Substitutions in a minibinder against a Capnocytophaga ribonuclease

Our target is an extracellular ribonuclease from Capnocytophaga.

Here is its sequence: MKKLLIISSLITFIACGGENLKENPNDPYKKIEEIQKRKEAYTPHLPINYQKITVPSKLKYYYQSINFNKNGEALKEDLAILTITKHTKILAYGERHPFLEKANADPNNPQNILLVYTGESRPKSHIQKRYNSQGDVNTEHIYPQSYLKKYNNPESPLGDLHHLQYIDSNMNSSRGNLPYGEGKGEANRSTKGKFWYPSDEYKGDIARMIMYMYLRYNLPWNHVSTEGIGLFLKWNAEDRVSPLELQRNNEIEQAQGNRNPFIDNPYLATKIFGEIKNYSPENSWK

And here is the minibinder we start from: MKMIVILGLHELRKDEEVLELFKKGEILAIFKKYAEGKISKEELKKNIKKVLKKEGKSELYEDFKAYIELVSFMKNKKELRIVVRVMEELAK

The predicted pose of the binder on its target:
Amino acid sequence: MKKLLIISSLITFIACGGENLKENPNDPYKKIEEIQKRKEAYTPHLPINYQKITVPSKLKYYYQSINFNKNGEALKEDLAILTITKHTKILAYGERHPFLEKANADPNNPQNILLVYTGESRPKSHIQKRYNSQGDVNTEHIYPQSYLKKYNNPESPLGDLHHLQYIDSNMNSSRGNLPYGEGKGEANRSTKGKFWYPSDEYKGDIARMIMYMYLRYNLPWNHVSTEGIGLFLKWNAEDRVSPLELQRNNEIEQAQGNRNPFIDNPYLATKIFGEIKNYSPENSWK
Amino acid sequence: MKMIVILGLHELRKDEEVLELFKKGEILAIFKKYAEGKISKEELKKNIKKVLKKEGKSELYEDFKAYIELVSFMKNKKELRIVVRVMEELAK
């Protein structure tokens, strides 16, 4: 087996000479090598040295019980308990609109909300209209609804504002329940339609919402990524926290009591889960 | 963590009699022993009933039965520890 692999690789290289352009994509050894490289590229590791963090004074009321000298599973458990116990108002999905409208409000146009993936400002009057679906706005479940329903719980994560967004109706249909995956530019179905790429602008937002859903609910990664948590750790590092995320976190705290800690400081993901090599997120609490 | 766990635990803050018994610490200590594997489900039930009888609150056993069933459904030590720590935090 290994002798055949070595001989096959040498013959292919010699036969192609200076023509490294025509790799056979169906070569089983190239496929195995690509799979292993991909796994390594998305395998998180805990840093050797952790950056210091200082909770901002305006957030001390929320985080005062947490010992941030802890890392790994110990810190994850403490932050999970905080996130659960501060979730003092469990909203039903049908109760979302008054609060989600505030969370996603366009600060430059108070009659409008901002749509996920595109950042488009659209009038609130377009939210789920019965008479005309053109330009209709739906609610996007960042963690797909189809996977949440199986938990058979009246207070399932379906109503958790920290993962709900407003979305264009046609785009909502296009995403469906696809797992997230790499792409570039605007939101689209990437990798020959296998994955949803949330855009260069929104990949960080998605990552932080999915990590919240894990922290709060212990939801599986495999429904949202074939690369597991590593995809979201990479996106969390590549795309800084947006003004909309800060606005949402503050408004959602008012509505349901708890905060998304990965928006408050993306570096908490490193302290809990680790990071992808060469992809260190911003530390907002220097 | 299970969604049923999360909902049931938040209802703890709304039931003052049950909450006051958790705040006293004996009930919570029994749940902690169960989470640590030091007592069985039957011992958990027995010890809760004993505390309730001592407090003159035996009628509350049906309320505590829900929490007993909840922790007994946890599959692993990590989940069980988190549930009990949530109980502890809510009782503060």

All the structures and binding effects we discuss are computed, and it would take experiments to confirm them.

We begin with L7→D, in helix 1 of the binder, where the leucine rests against the target's E155. Predicted affinity is higher. The aspartate makes a hydrogen bond to the target's S156 and a salt bridge with its R216, so this polar patch probably suits a small, negatively charged side chain better than a hydrocarbon. Nearby, the binder's H10 moves its packing from target I84 to T85. This mutant becomes the running best.

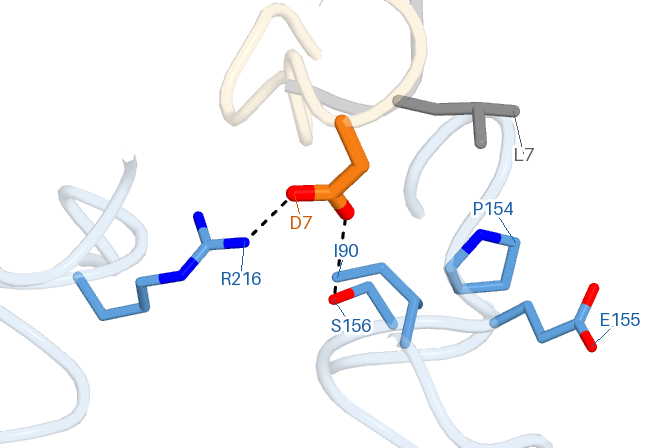
L7→D beside target residues E155, S156 and R216, with the old side chain in gray, the new one in orange and the target's residues in blue. The close-ups each come from a single predicted structure, whose polar contacts are dashed; the description keeps to bonds found in a majority of the models.

Now we cross to helix 6 for R85→K. The binder's arginine forms salt bridges with the target's E77 and D78 and lies against its I81. The mutant has lower predicted affinity, so arginine stays. Lysine still reaches E77 and I81 but loses D78, and some packing at the start of helix 1 rearranges. The charge is the same, which suggests that shape matters: arginine's broad guanidinium group can span neighboring acids more easily than lysine's compact amine.

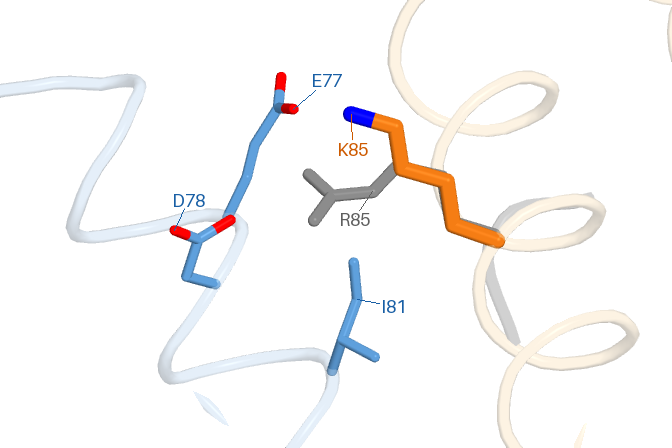
R85→K with target residues E77, D78 and I81.

One turn back along that helix, I82→S replaces an isoleucine that leans on the target's E77. Predicted affinity is far lower, and we keep isoleucine. The mutant cannot be placed reliably on the target, so we have no new contacts to inspect. A small, polar serine may remove packing that supports this part of the interface, or the binder's own fold.

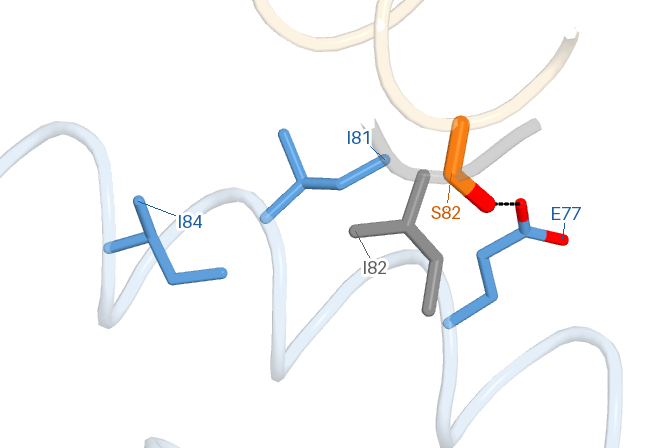
I82→S with target residues E77, I81 and I84.

Next comes M3→I, near the start of helix 1, where methionine touches the target's Y151 and L219. Predicted affinity is about the same. Isoleucine retains those partners and adds target P220, so in this setting one hydrophobic side chain seems to serve as well as the other. The running best keeps methionine.

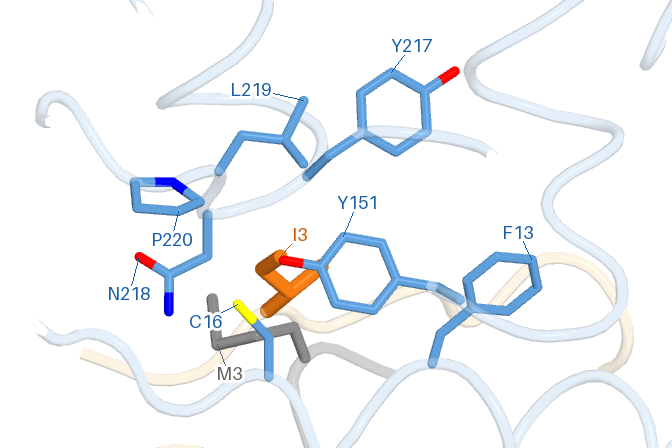
M3→I with target residues Y151, L219 and P220, the old binder overlaid on the new pose.

With E89→T we return to helix 6 and a glutamate that sits against the target's T85. There is little change in predicted affinity, and the substitution is set aside. Threonine contacts target I81 as well as T85. These are uncharged partners, which may be why the glutamate's charge can go at no evident cost.

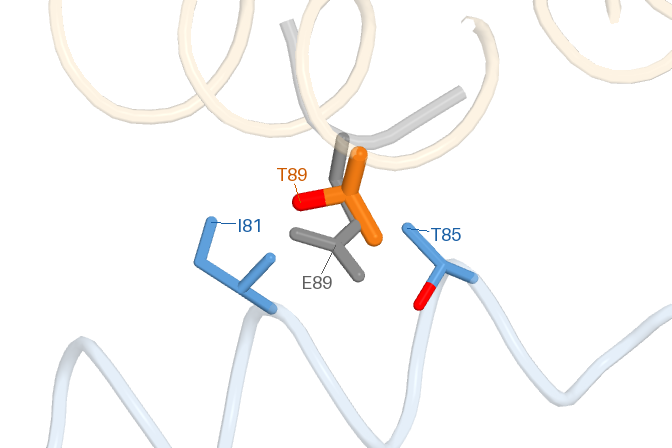
E89→T beside target residues I81 and T85.

In helix 5, F73→Y adds a hydroxyl to a ring that only grazes the target's N152. Predicted affinity holds roughly steady, so phenylalanine remains. The tyrosine does form a hydrogen bond with N152. However, polar groups give up bonds to water when they pair with each other, and here that exchange may simply break even.

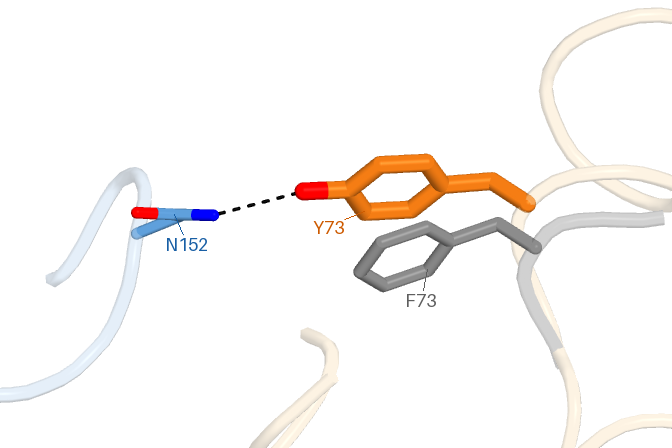
F73→Y beside target residue N152.

Our next mutant combines K78→N and E89→D in helix 6. The lysine forms a salt bridge with the target's E73 while sitting near its positively charged K76, and the glutamate touches its T85. Together they give lower predicted affinity, and neither is kept. Asparagine finds no lasting partner, while aspartate contacts target I81 and T85 and hydrogen bonds to the latter. The binder also shifts, pulling its M3 off target Y151 and L219 and its I6 off target I84. The lost salt bridge and packing are plausible causes, but we cannot separate the substitutions.

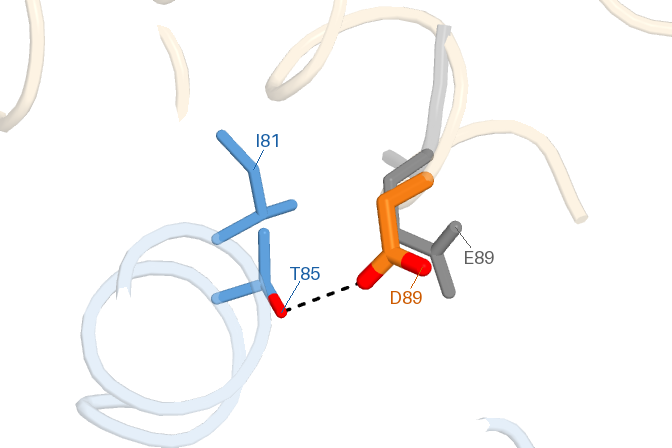
E89→D with target residues I81 and T85.

What about L28→Y? This leucine, in helix 3 of the binder, has no consistent contact with the target. Predicted affinity is essentially unchanged. Tyrosine does not engage the target either, which probably accounts for the result, although the binder's M3 does lose touch with target Y151 and L219. We stay with the running best.

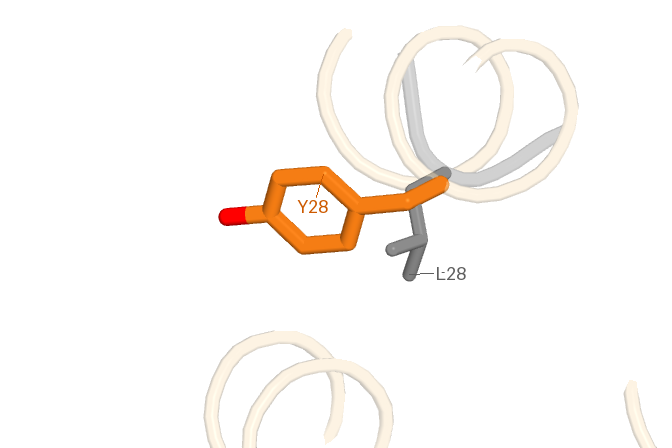
L28→Y, with no target residue near enough to show.

Back in helix 1, we have H10→L. The histidine hydrogen bonds to the target's backbone at I84 and H87 and rests against its T85. Predicted affinity comes out higher. Leucine settles against target I84 and the binder repositions: its R13 gains a hydrogen bond to the backbone of H87 and contact with target T88, while its V86 leaves T85. Hydrophobic packing and a better placed arginine appear to outweigh the histidine's hydrogen bonds. The running best now carries L7→D and H10→L.

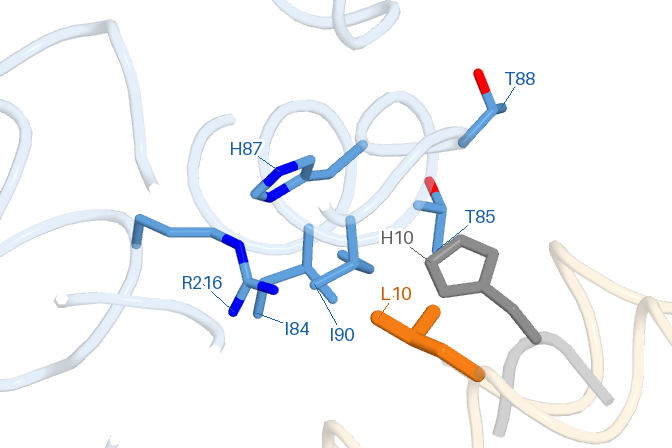
H10→L with target residues I84, T85, H87 and T88.

On that background we try K57→Y, at a helix 5 lysine with no regular partner on the target. Predicted affinity hardly moves, and lysine stays. The tyrosine also remains clear of the target, so its ring presumably has nothing to add to the interface.

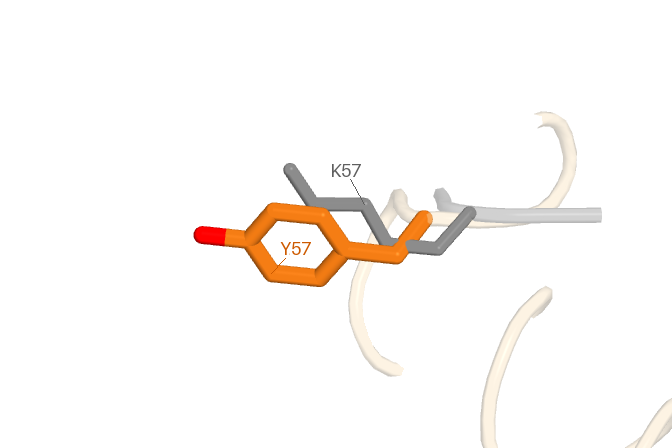
K57→Y, with no target residue within drawing range.

Further along helix 5, Y67→F removes the hydroxyl from a tyrosine that makes no persistent target contact. The result is a similar predicted affinity. Phenylalanine makes none either, and although the binder's L10 picks up target I90, the hydroxyl seems to matter little. We keep tyrosine.

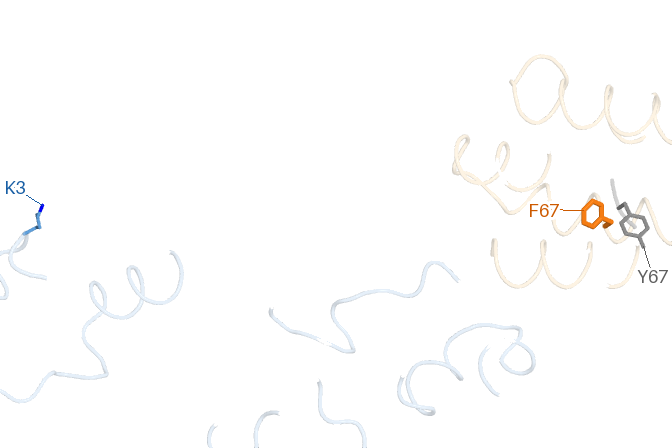
Y67→F with target residue K3.

Now consider D7→H together with E89→H. In the running best, the aspartate hydrogen bonds to the target's S156, and the glutamate lies against its I81 and T85. This mutant's predicted affinity is far lower, and it is dropped. The binder's H7 touches target I90 and loses the S156 bond. Its H89 contacts and hydrogen bonds to T85, while its L90 loses that residue. A likely cost is removing the negative charge near target R216, which fits aspartate's advantage over leucine, though the histidine at 89 could contribute too.

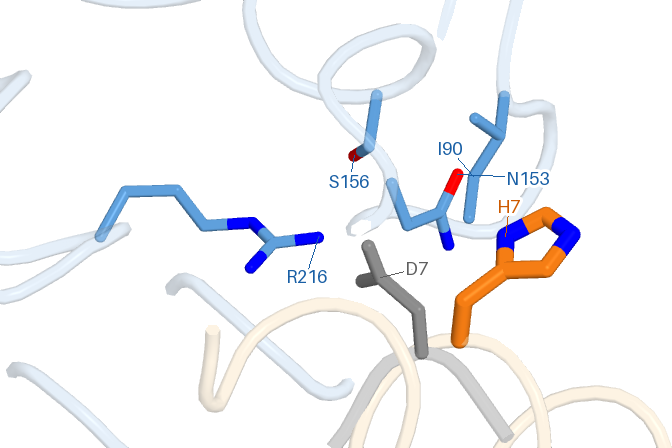
D7→H with target residues I90, N153, S156 and R216.

We revisit helix 5 with F73→R, where the phenylalanine now has no stable contact with the target. Predicted affinity is much as before, so the running best stands. Arginine finds no partner of its own. Elsewhere, binder M1 and I4 meet target Y151, and binder R81 rests against target E77, without evident benefit. Taken with the tyrosine mutant, this suggests a tolerant position at the edge of the interface.

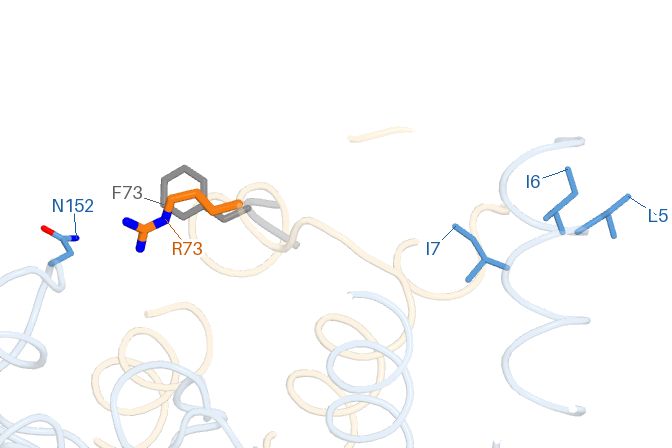
F73→R with target residues L5, I6, I7 and N152.

Another mutant pairs L10→W with R13→N in helix 1. The leucine sits on the target's I84, while the arginine hydrogen bonds to the target backbone at T85 and H87 and touches T88. We get a much lower predicted affinity and keep neither. The binder shifts, with tryptophan lying against T85, H87 and T88 instead of I84, and asparagine holding no steady contact. Binder M1 and V86 gain packing, apparently too little to compensate. The ring may be too bulky, the asparagine too short, or both.

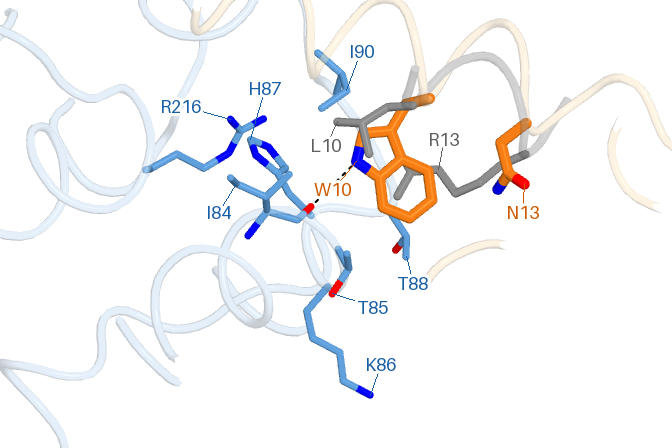
L10→W and R13→N with target residues I84, T85, H87 and T88.

Then we have M3→I together with E16→P. The methionine now rests on the target's Y217, and the glutamate, in helix 2, has no sustained target contact. Predicted affinity is far higher, and this becomes the running best. Isoleucine nestles among target N153, P154, P157 and Y217, while proline stays off the interface. Recall that M3→I alone made little difference earlier. The repositioning that came with H10→L may let isoleucine fit this patch, or proline may constrain the binder's backbone helpfully. We cannot assign the gain to either substitution alone.

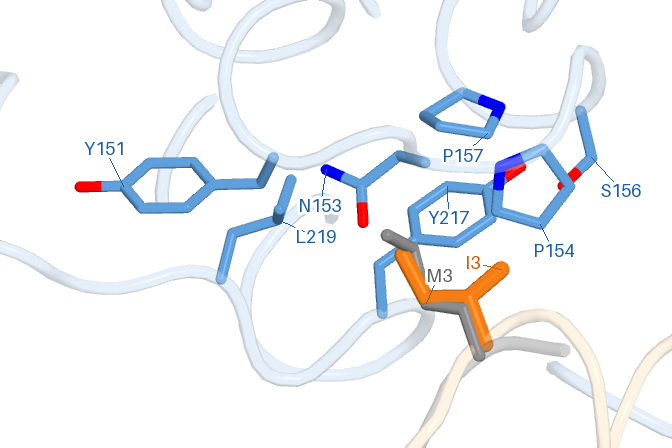
M3→I with target residues N153, P154, P157 and Y217.

That mutant is our best design overall. It carries M3→I, L7→D, H10→L and E16→P, its interface is modelled with confidence, and its predicted affinity is far higher than that of the starting design.

Here is its sequence: MKIIVIDGLLELRKDPEVLELFKKGEILAIFKKYAEGKISKEELKKNIKKVLKKEGKSELYEDFKAYIELVSFMKNKKELRIVVRVMEELAK

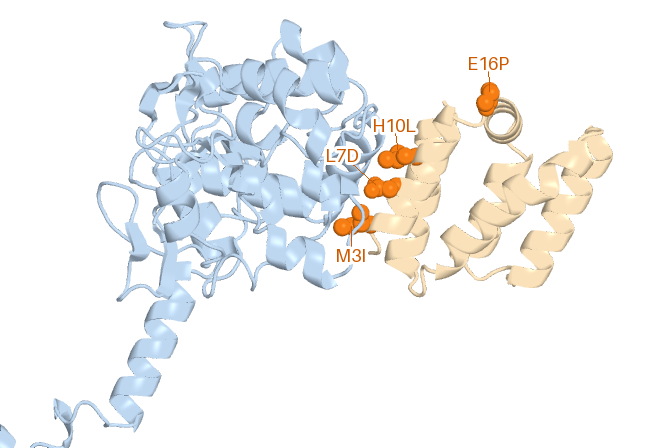
The final complex, with the target in pale blue, the binder in pale orange and the side chains that differ from the start as orange spheres.

So what does this target want from a binder? The predictions favor an interface carried by helices 1 and 6. On helix 1, they favor a hydrophobic side chain at position 3 against the target's P154, P157 and Y217, with isoleucine doing best in the company of binder L10 and P16. They favor aspartate at 7, facing target S156 and R216, and a medium-sized hydrophobic residue at 10, joining binder I6 on target I84. Arginine at 13 supplies the reach to bond with the target's backbone.

On helix 6, the predictions favor keeping isoleucine at 82 and positive charges facing the target's E73, E77 and D78. Binder K78, R81 and R85 supply those charges, with the clearest evidence for arginine at 85. Binder positions 89 and 90 cover target T85, and 89 accepts glutamate or threonine.

The predictions argue against serine at 82 and lysine at 85, and against the paired substitutions that remove the binder's D7, R13 or K78. Single substitutions at 28, 57, 67 and 73 leave predicted affinity about where it was, and an extra contact or hydrogen bond is not in itself enough to raise it.